# Binder side chains at the surface of a Rhizobium DUF2591 protein

The target is a DUF2591 domain-containing protein from Rhizobium.

Target sequence: MNIVDVIKDLNSANEGTRVLDEQLAQLLGWARRTKSLSDVSKGEKKAKEPWHSGDSPDPRKVPFYTSNLGHAFQFAEELCPRARLGSSWEDRRGSARINDDRYVQAATPQIALCIAALMTAMRGGLFSQPSS

Starting minibinder sequence: NSFFSDLDDEARKKLLEIFKEIGDLFKTFTKFRIWFEYFPDTGEIIIEIYDPDRNKIADAKIDIKGSAKEIHEIIKKMKEKVAKQ

Modelled complex:
């Protein structure tokens, strides 16, 4: 999964979805929880909570980044710390801008803010692989 | 480090309530353009509301470190001003 494909999915979405939220979480370093020894001894085939942050072994629920404005703000602030973050609703469309970047349009303010954050982070080289 | 991740639980809940109220503005005044912008250097949120002809008809400034009561009152006054349009 790469960031360009996530941006394409966000651009084509008419509303927020948990699939999109999980994709965004993965870009932030969230990982599926592996089975614990407790899970194995109980015969369970999947971890009880499917995700955790890379900084913590405890299971966590992925935020509703694409449907909750506060969670979208959290996503953008985490990806672009200390940036000016703007978002709006106009004529049944959302828009967003980070710092002095170009405006991004999407179906909702939440989705627009997520796209804007990803595009700004790409310009900053956050998701680039060093070529040497 | 992320500003949002450094908040204690009370401050985080207050911030999410502010964004819920902003989201409610988007849903209530669908004929208007509503813009918010967060300024990290000052810790402020500015909200601007424009009529269909793109004239600014209301604005407010919210200090995210202010009391929840003060913030709710600012948003309430903004809603009242827009409702008179």
């Amino acid at each position: 999964m790469n960031i360009v494909d996530v941006i394409k999915d966000l651009n084509s979405a008419n509303e927020g979805t948990r699939v999109l939220d999980e994709q965004l979480a993965q870009l932030l370093g969230w990982a599926r929880r592996t089975k614990s020894l407790s899970d194995v001894s109980k015969g369970e085939k999947k971890a009880k909570e499917p995700w955790h942050s890379g900084d913590s072994p405890d299971p966590r629920k992925v935020p509703f980044y694409t449907s909750n404005l506060g969670h979208a703000f959290q996503f953008a602030e985490e990806l672009c710390p200390r940036a000016r973050l703007g978002s709006s609703w106009e004529d049944r469309r959302g828009s967003a801008r980070i710092n002095d970047d170009r405006y991004v349009q999407a179906a909702t303010p939440q989705i627009a803010l997520c796209i804007a954050a990803l595009m700004t982070a790409m310009r900053g080289g956050l998701f680039s692989q060093p070529s040497s | 480090n992320s500003f949002f991740s450094d908040l204690d639980d009370e401050a985080r809940k207050k911030l999410l309530e502010i964004f819920k109220e902003i989201g409610d503005l988007f849903k209530t005044f669908t004929k208007f353009r509503i813009w918010f912008e967060y300024f990290p250097d000052t810790g402020e949120i500015i909200i601007e509301i424009y009529d269909p002809d793109r004239n600014k008809i209301a604005d407010a400034k919210i200090d995210i470190k202010g009391s929840a009561k003060e913030i709710h009152e600012i948003i309430k006054k903004m809603k009242e001003k827009v409702a008179k349009q």

All structures and effects described here are computed predictions for the binding interface, not measurements.

## The first strand and the N-terminal loop

The first mutant puts leucine in place of binder Tyr38, a strand residue that packs against the target's Phe73 and Leu85 and forms a backbone hydrogen bond with Leu85. Predicted binding is essentially unchanged, so the starting design remains the baseline. Leucine loses the packing on Leu85 but keeps Phe73 and the backbone bond, which may be all this position needs.

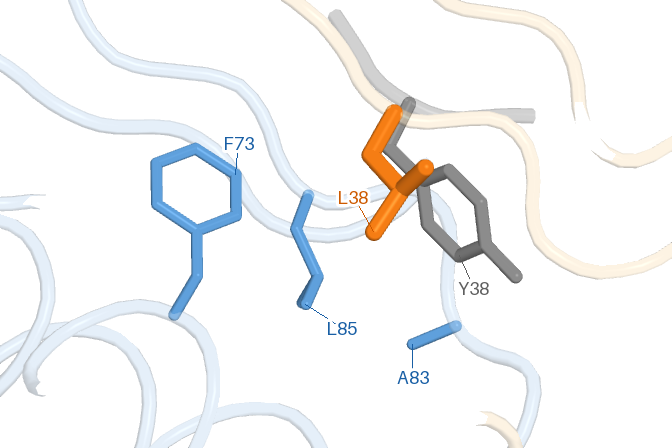
Leucine in place of Tyr38 near target Phe73, Ala83 and Leu85, with the old side chain gray, the new one orange and target residues blue. Only one of the repeated predictions is pictured each time, with dashes for its possible hydrogen bonds; the text goes by what most predictions agree on, which may be fewer bonds.

Next door, asparagine goes in place of Glu37, which forms a salt bridge with target Arg84 and rests on Gly86. The change is computed to be neutral and is not kept. Asparagine only brushes the target's Leu85 and Gly86, suggesting that the salt bridge contributes little.

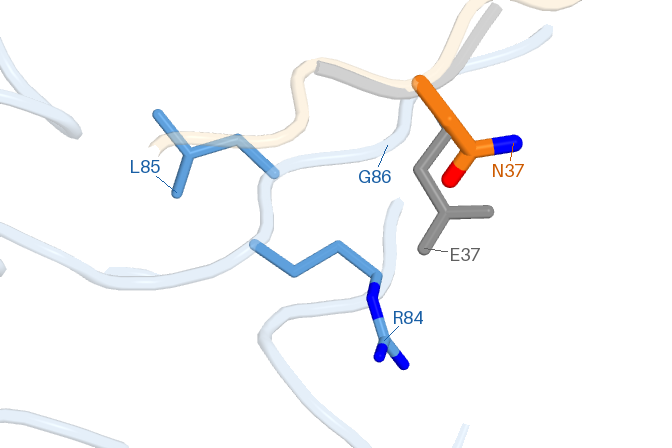
Asparagine in place of Glu37, with target Arg84, Leu85 and Gly86.

In the N-terminal loop, the binder's Phe3 makes a backbone hydrogen bond to target Glu77. Proline in its place is predicted to impair binding and is dropped. The bond disappears, probably because proline has no backbone NH to donate.

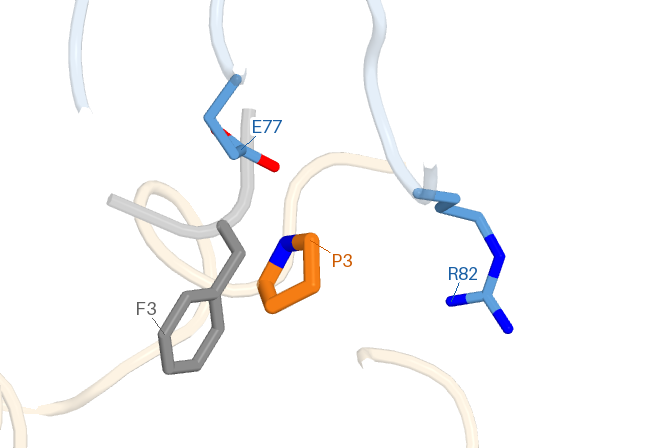
Proline in place of Phe3, with target Glu77 and Arg82.

Tryptophan in place of Phe39, a strand residue lying against target Arg84, gives a predicted loss, and the baseline stands. The larger ring still packs on Arg84, while binder Ser2 loses its hydrogen bond to target Glu77. The local contacts offer no clear explanation.

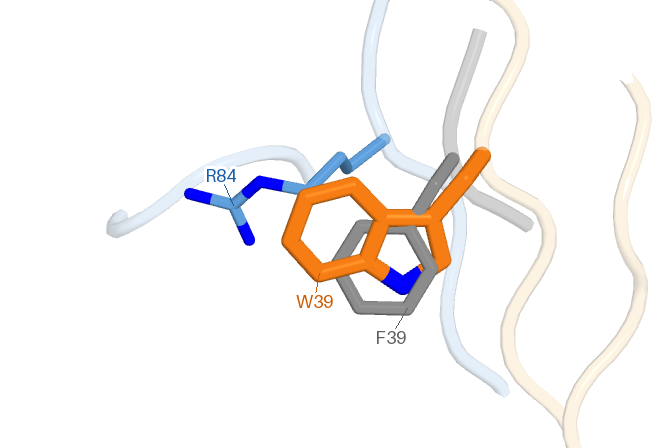
Tryptophan in place of Phe39, with target Arg84.

## The first helix and the strand

Ile22, in the binder's first helix, packs on target Leu69. With threonine in its place, the predicted loss is large and the change is discarded. Threonine still reaches Leu69, but a smaller, partly polar side chain is likely a poorer partner for leucine.

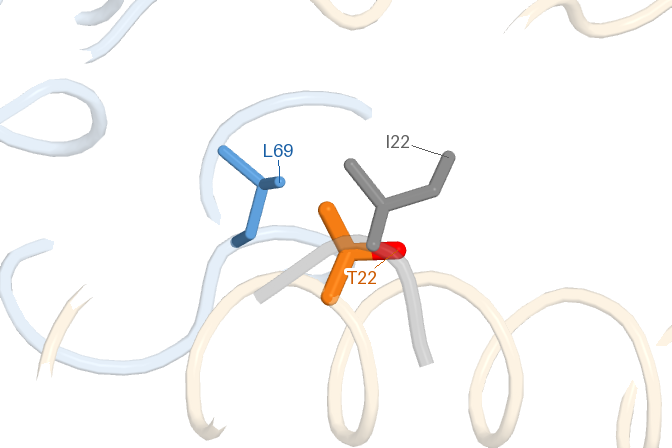
Threonine in place of Ile22, with target Leu69.

Earlier in that helix, phenylalanine goes in place of Leu16, which sits against target Gly70. This is computed to be favorable, and the mutant becomes the baseline. The ring covers both Gly70 and the target's His71. Glycine leaves an open patch on a helix, which a broad, flat side chain plausibly fills better.

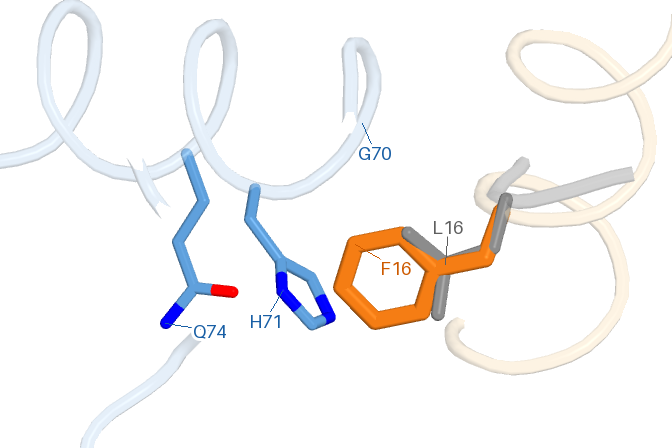
Phenylalanine in place of Leu16, with target Gly70, His71 and Gln74.

The next mutant has leucine in place of Phe19, glycine in place of Arg33 and aspartate in place of Phe39. From the helix, Phe19 packs on target Leu69, Gly70 and Phe73. On the strand, Arg33 forms a salt bridge with target Glu90, and Phe39 lies on Arg84. The combination is predicted to impair binding severely and is set aside. Leu19 misses Leu69 and Gly33 hardly meets the target, although Asp39 gains a salt bridge with Arg84. Lost packing may outweigh the new charge pair, but no single change can be blamed.

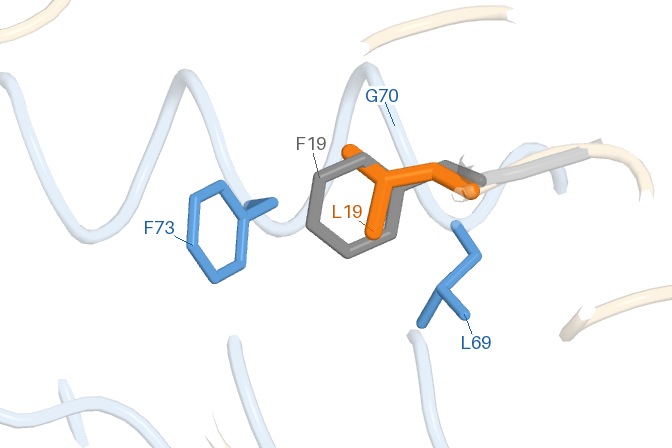
Leucine in place of Phe19, with target Leu69, Gly70 and Phe73.

Phenylalanine in place of Glu37 again alters the binder's salt-bridge partner for target Arg84. Predicted binding holds level, and the baseline stays. Like asparagine, the ring only grazes target Leu85 and Gly86. Such different residues faring alike suggests a tolerant position.

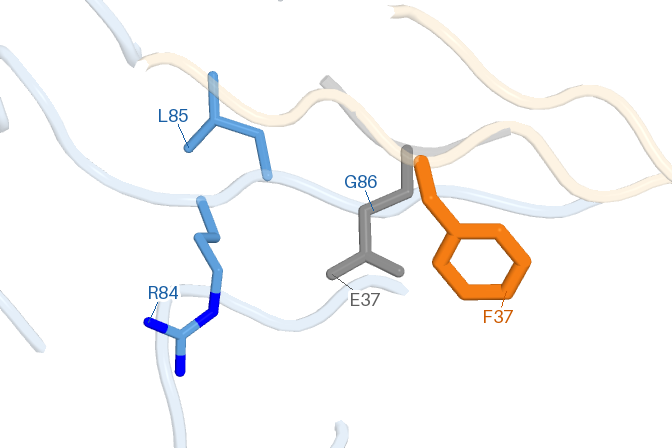
Phenylalanine in place of Glu37, with target Arg84, Leu85 and Gly86.

Binder Leu15, on the helix, makes only light contact with target Phe73 in the baseline. Alanine in its place brings a large predicted loss and is not retained. Alanine has no stable target contact, and the binder's Phe19 loses its packing on target Leu69. Leu15 may therefore matter mostly as support for neighboring side chains.

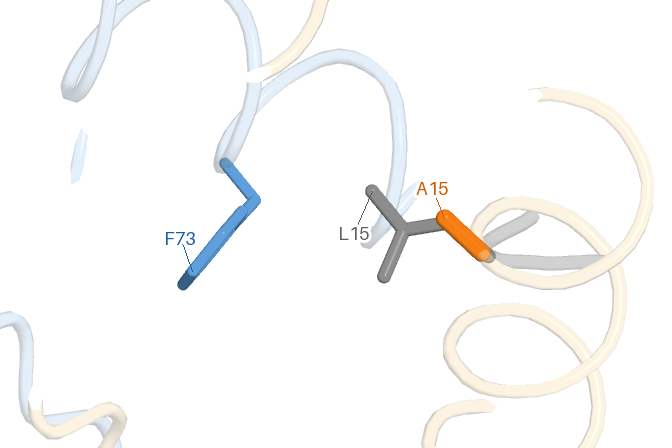
Alanine in place of Leu15, with target Phe73.

Another mutant combines leucine in place of Phe26 with glutamine in place of both Trp35 and Glu37. Phe26 reaches from the helix to target Leu69, Ser88, Trp89 and Pro109. Trp35 covers the target's Gly86, Ser87, Ser88 and Tyr103, and Glu37 pairs with Arg84. The set is computed to be strongly unfavorable, leaving the baseline in place. Leu26 keeps only Trp89, Gln35 keeps only Ser88, and Gln37 loses the salt bridge. Given the tolerance at position 37, the missing aromatic rings are the likelier cause, though their effects cannot be separated.

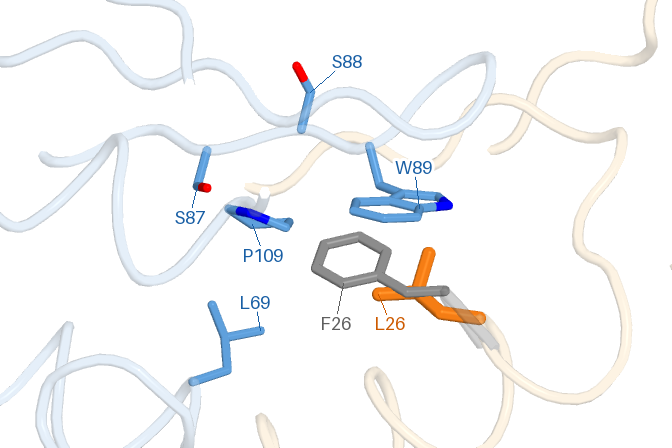
Leucine in place of Phe26, with target Leu69, Ser87, Ser88, Trp89 and Pro109.

Glutamine in place of Glu37 appears next with methionine in place of Phe3 and aspartate in place of Ile34. Besides Glu37's bridge to target Arg84, the old residues supply Phe3's packing and backbone bond to target Glu77, and Ile34's backbone bond with target Trp89. A large predicted loss rules this mutant out. Gln37 barely meets the target, Met3 makes no lasting contact, and binder Ser2 and Phe4 lose contacts too. Asp34 keeps its backbone bond but puts a charge at a formerly hydrophobic position. Either that charge or the loosened loop could be responsible.

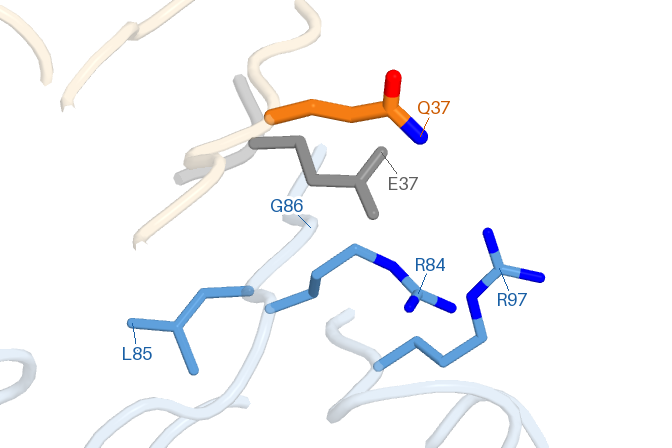
Glutamine in place of Glu37, with target Arg84, Leu85, Gly86 and Arg97.

Glycine in place of Phe19 removes the binder ring that lies across target Leu69, Gly70 and Phe73. This is predicted to impair binding greatly and is not carried forward. Glycine scarcely touches Leu69 and Gly70, and binder Phe3 loses its hold on target Glu77. The change probably leaves a cavity and may also destabilize the helix.

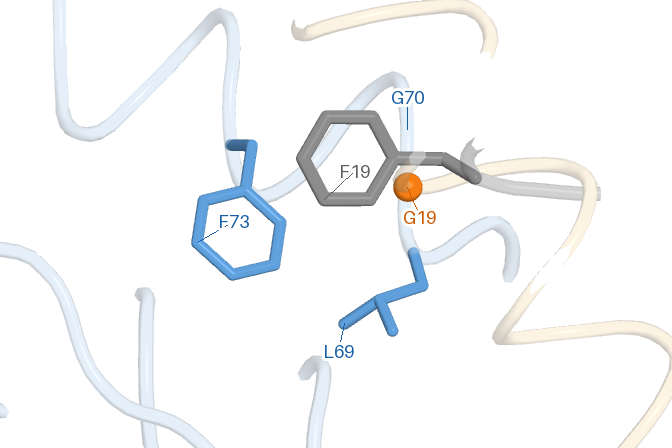
Glycine in place of Phe19, with target Leu69, Gly70 and Phe73.

Binder Phe36 packs on target Leu69 and Ser87 and pairs with the Ser87 backbone. Tyrosine in its place makes no appreciable computed difference, so phenylalanine stays. Tyrosine preserves these contacts and adds packing on target Gly86 and a hydrogen bond to Ser87, while binder Tyr38 loses packing on target Leu85. The new bond may merely repay the cost of taking a hydroxyl out of water.

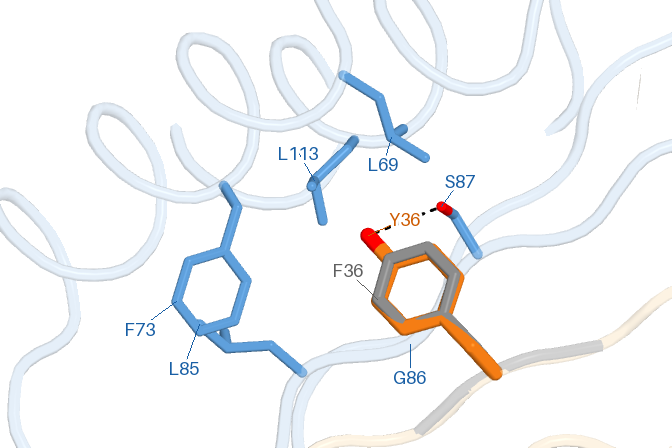
Tyrosine in place of Phe36, with target Leu69, Phe73, Leu85, Gly86, Ser87 and Leu113.

## The N-terminal loop and the edges of the interface

Leucine goes in place of Phe3, which packs on target Glu77 and bonds to it through the backbone. The result is a predicted gain and a new baseline. Leucine keeps both interactions and also reaches target Phe73. Its branched shape seems to suit this spot, since proline and methionine, though also nonpolar, do not hold these contacts.

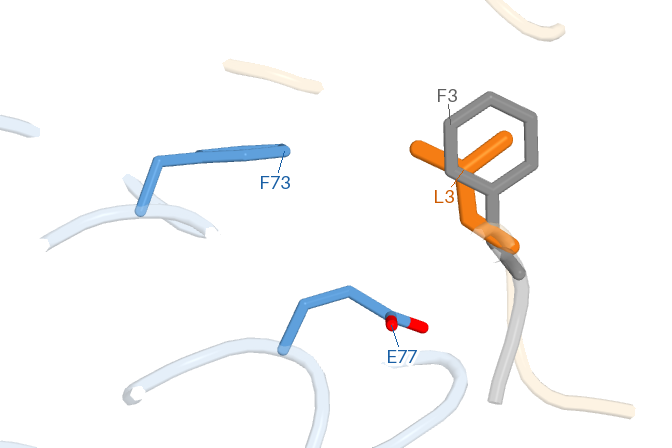
Leucine in place of Phe3, with target Phe73 and Glu77.

The following mutant carries tyrosine in place of both Asn1 and Phe4, and threonine in place of Phe16. Asn1 grazes target Arg82, Phe4 packs on target Phe73, Gln74 and Glu77, and Phe16 lies over Gly70, His71 and Gln74. Together the changes are computed to be very unfavorable, and none is kept. Tyr1 and Thr16 find no stable contact. Tyr4 retains Gln74 and makes a backbone bond to Glu77, but both it and binder Leu3 lose Phe73. Uncovering the target helix is a plausible cause.

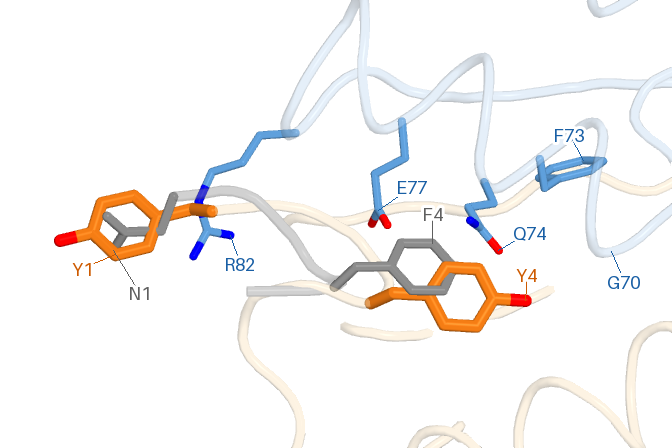
Tyrosines in place of Phe4 and Asn1, with target Gly70, Phe73, Gln74, Glu77 and Arg82.

Next come glutamate in place of Asp6, glutamine in place of Gly23 and aspartate in place of Arg33. Asp6, in the loop, has no stable target contact. Gly23, in the helix, barely meets target Leu69, and Arg33 packs on target Glu90. This mutant is predicted to improve binding and becomes the baseline. Glu6 stays off the target, while Gln23 packs on Leu69 and hydrogen-bonds to the backbone of target Ser67 and Leu69. Asp33 still packs on Glu90 and bonds to the backbone of target Asp91, despite the nearby like charge. Binder Thr30 gains a backbone bond to target Trp89, while Trp35 loses much of its packing. The new hydrogen bonds may account for the gain, but no change is tested alone.

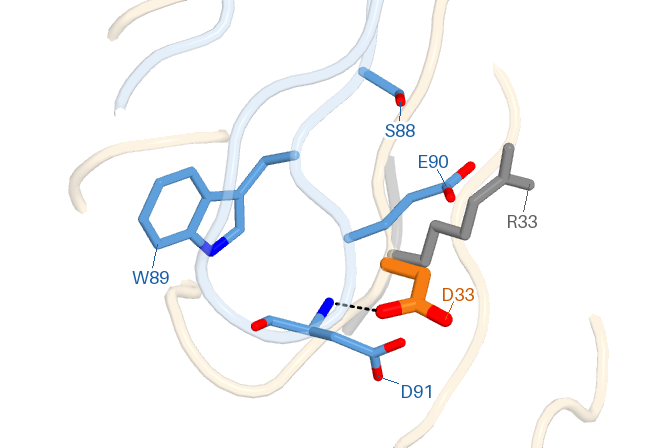
Aspartate in place of Arg33, with target Ser88, Trp89, Glu90 and Asp91.

Serine in place of Asn1 alters a binder residue that only skims target Pro81 and Arg82. The computed effect is negligible, and asparagine stays. Serine touches the same residues just as lightly, so this tip probably contributes little.

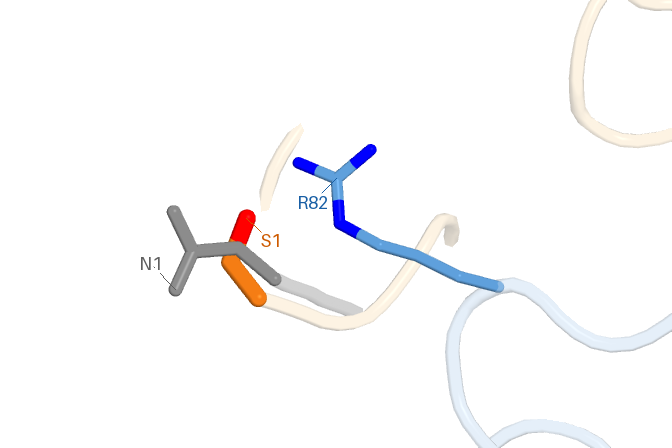
Serine in place of Asn1, with target Arg82.

## The interface as a whole

The best design carries Leu3, Glu6, Phe16, Gln23 and Asp33. It shows a large predicted gain over the start, and its interface is modelled with confidence.

Final sequence: NSLFSELDDEARKKLFEIFKEIQDLFKTFTKFDIWFEYFPDTGEIIIEIYDPDRNKIADAKIDIKGSAKEIHEIIKKMKEKVAKQ

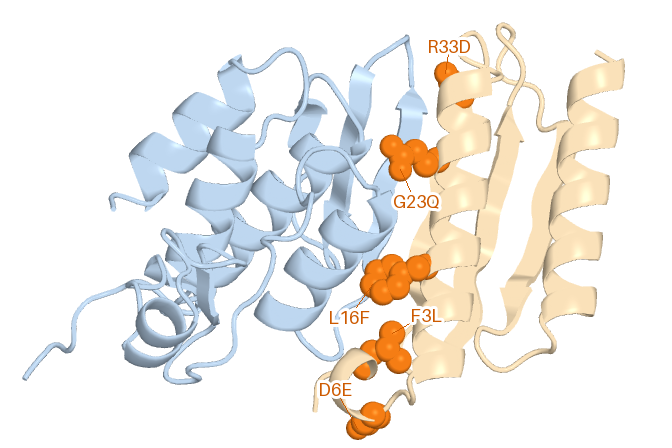
The final complex, with the target pale blue, the binder pale orange and side chains that differ from the start as orange spheres.

The predictions favor broad hydrophobic cover of the target helix around Leu69, Gly70 and Phe73. The binder supplies it with Leu3, Ile22 and rings at positions 4, 16, 19 and 26, apparently supported by Leu15. Its strand pairs with the backbone of target Leu85, Ser87 and Trp89 through positions 38, 36 and 34. Hydrogen bonds from the N-terminal loop to target Glu77, and from Gln23 to the Ser67 and Leu69 backbone, accompany the best predicted binding.

Binder positions 1 and 37 appear tolerant, position 36 accepts tyrosine and position 38 accepts leucine. The computed results argue against proline at 3, tryptophan at 39, and above all against shrinking the hydrophobic side chains of the binder's helix.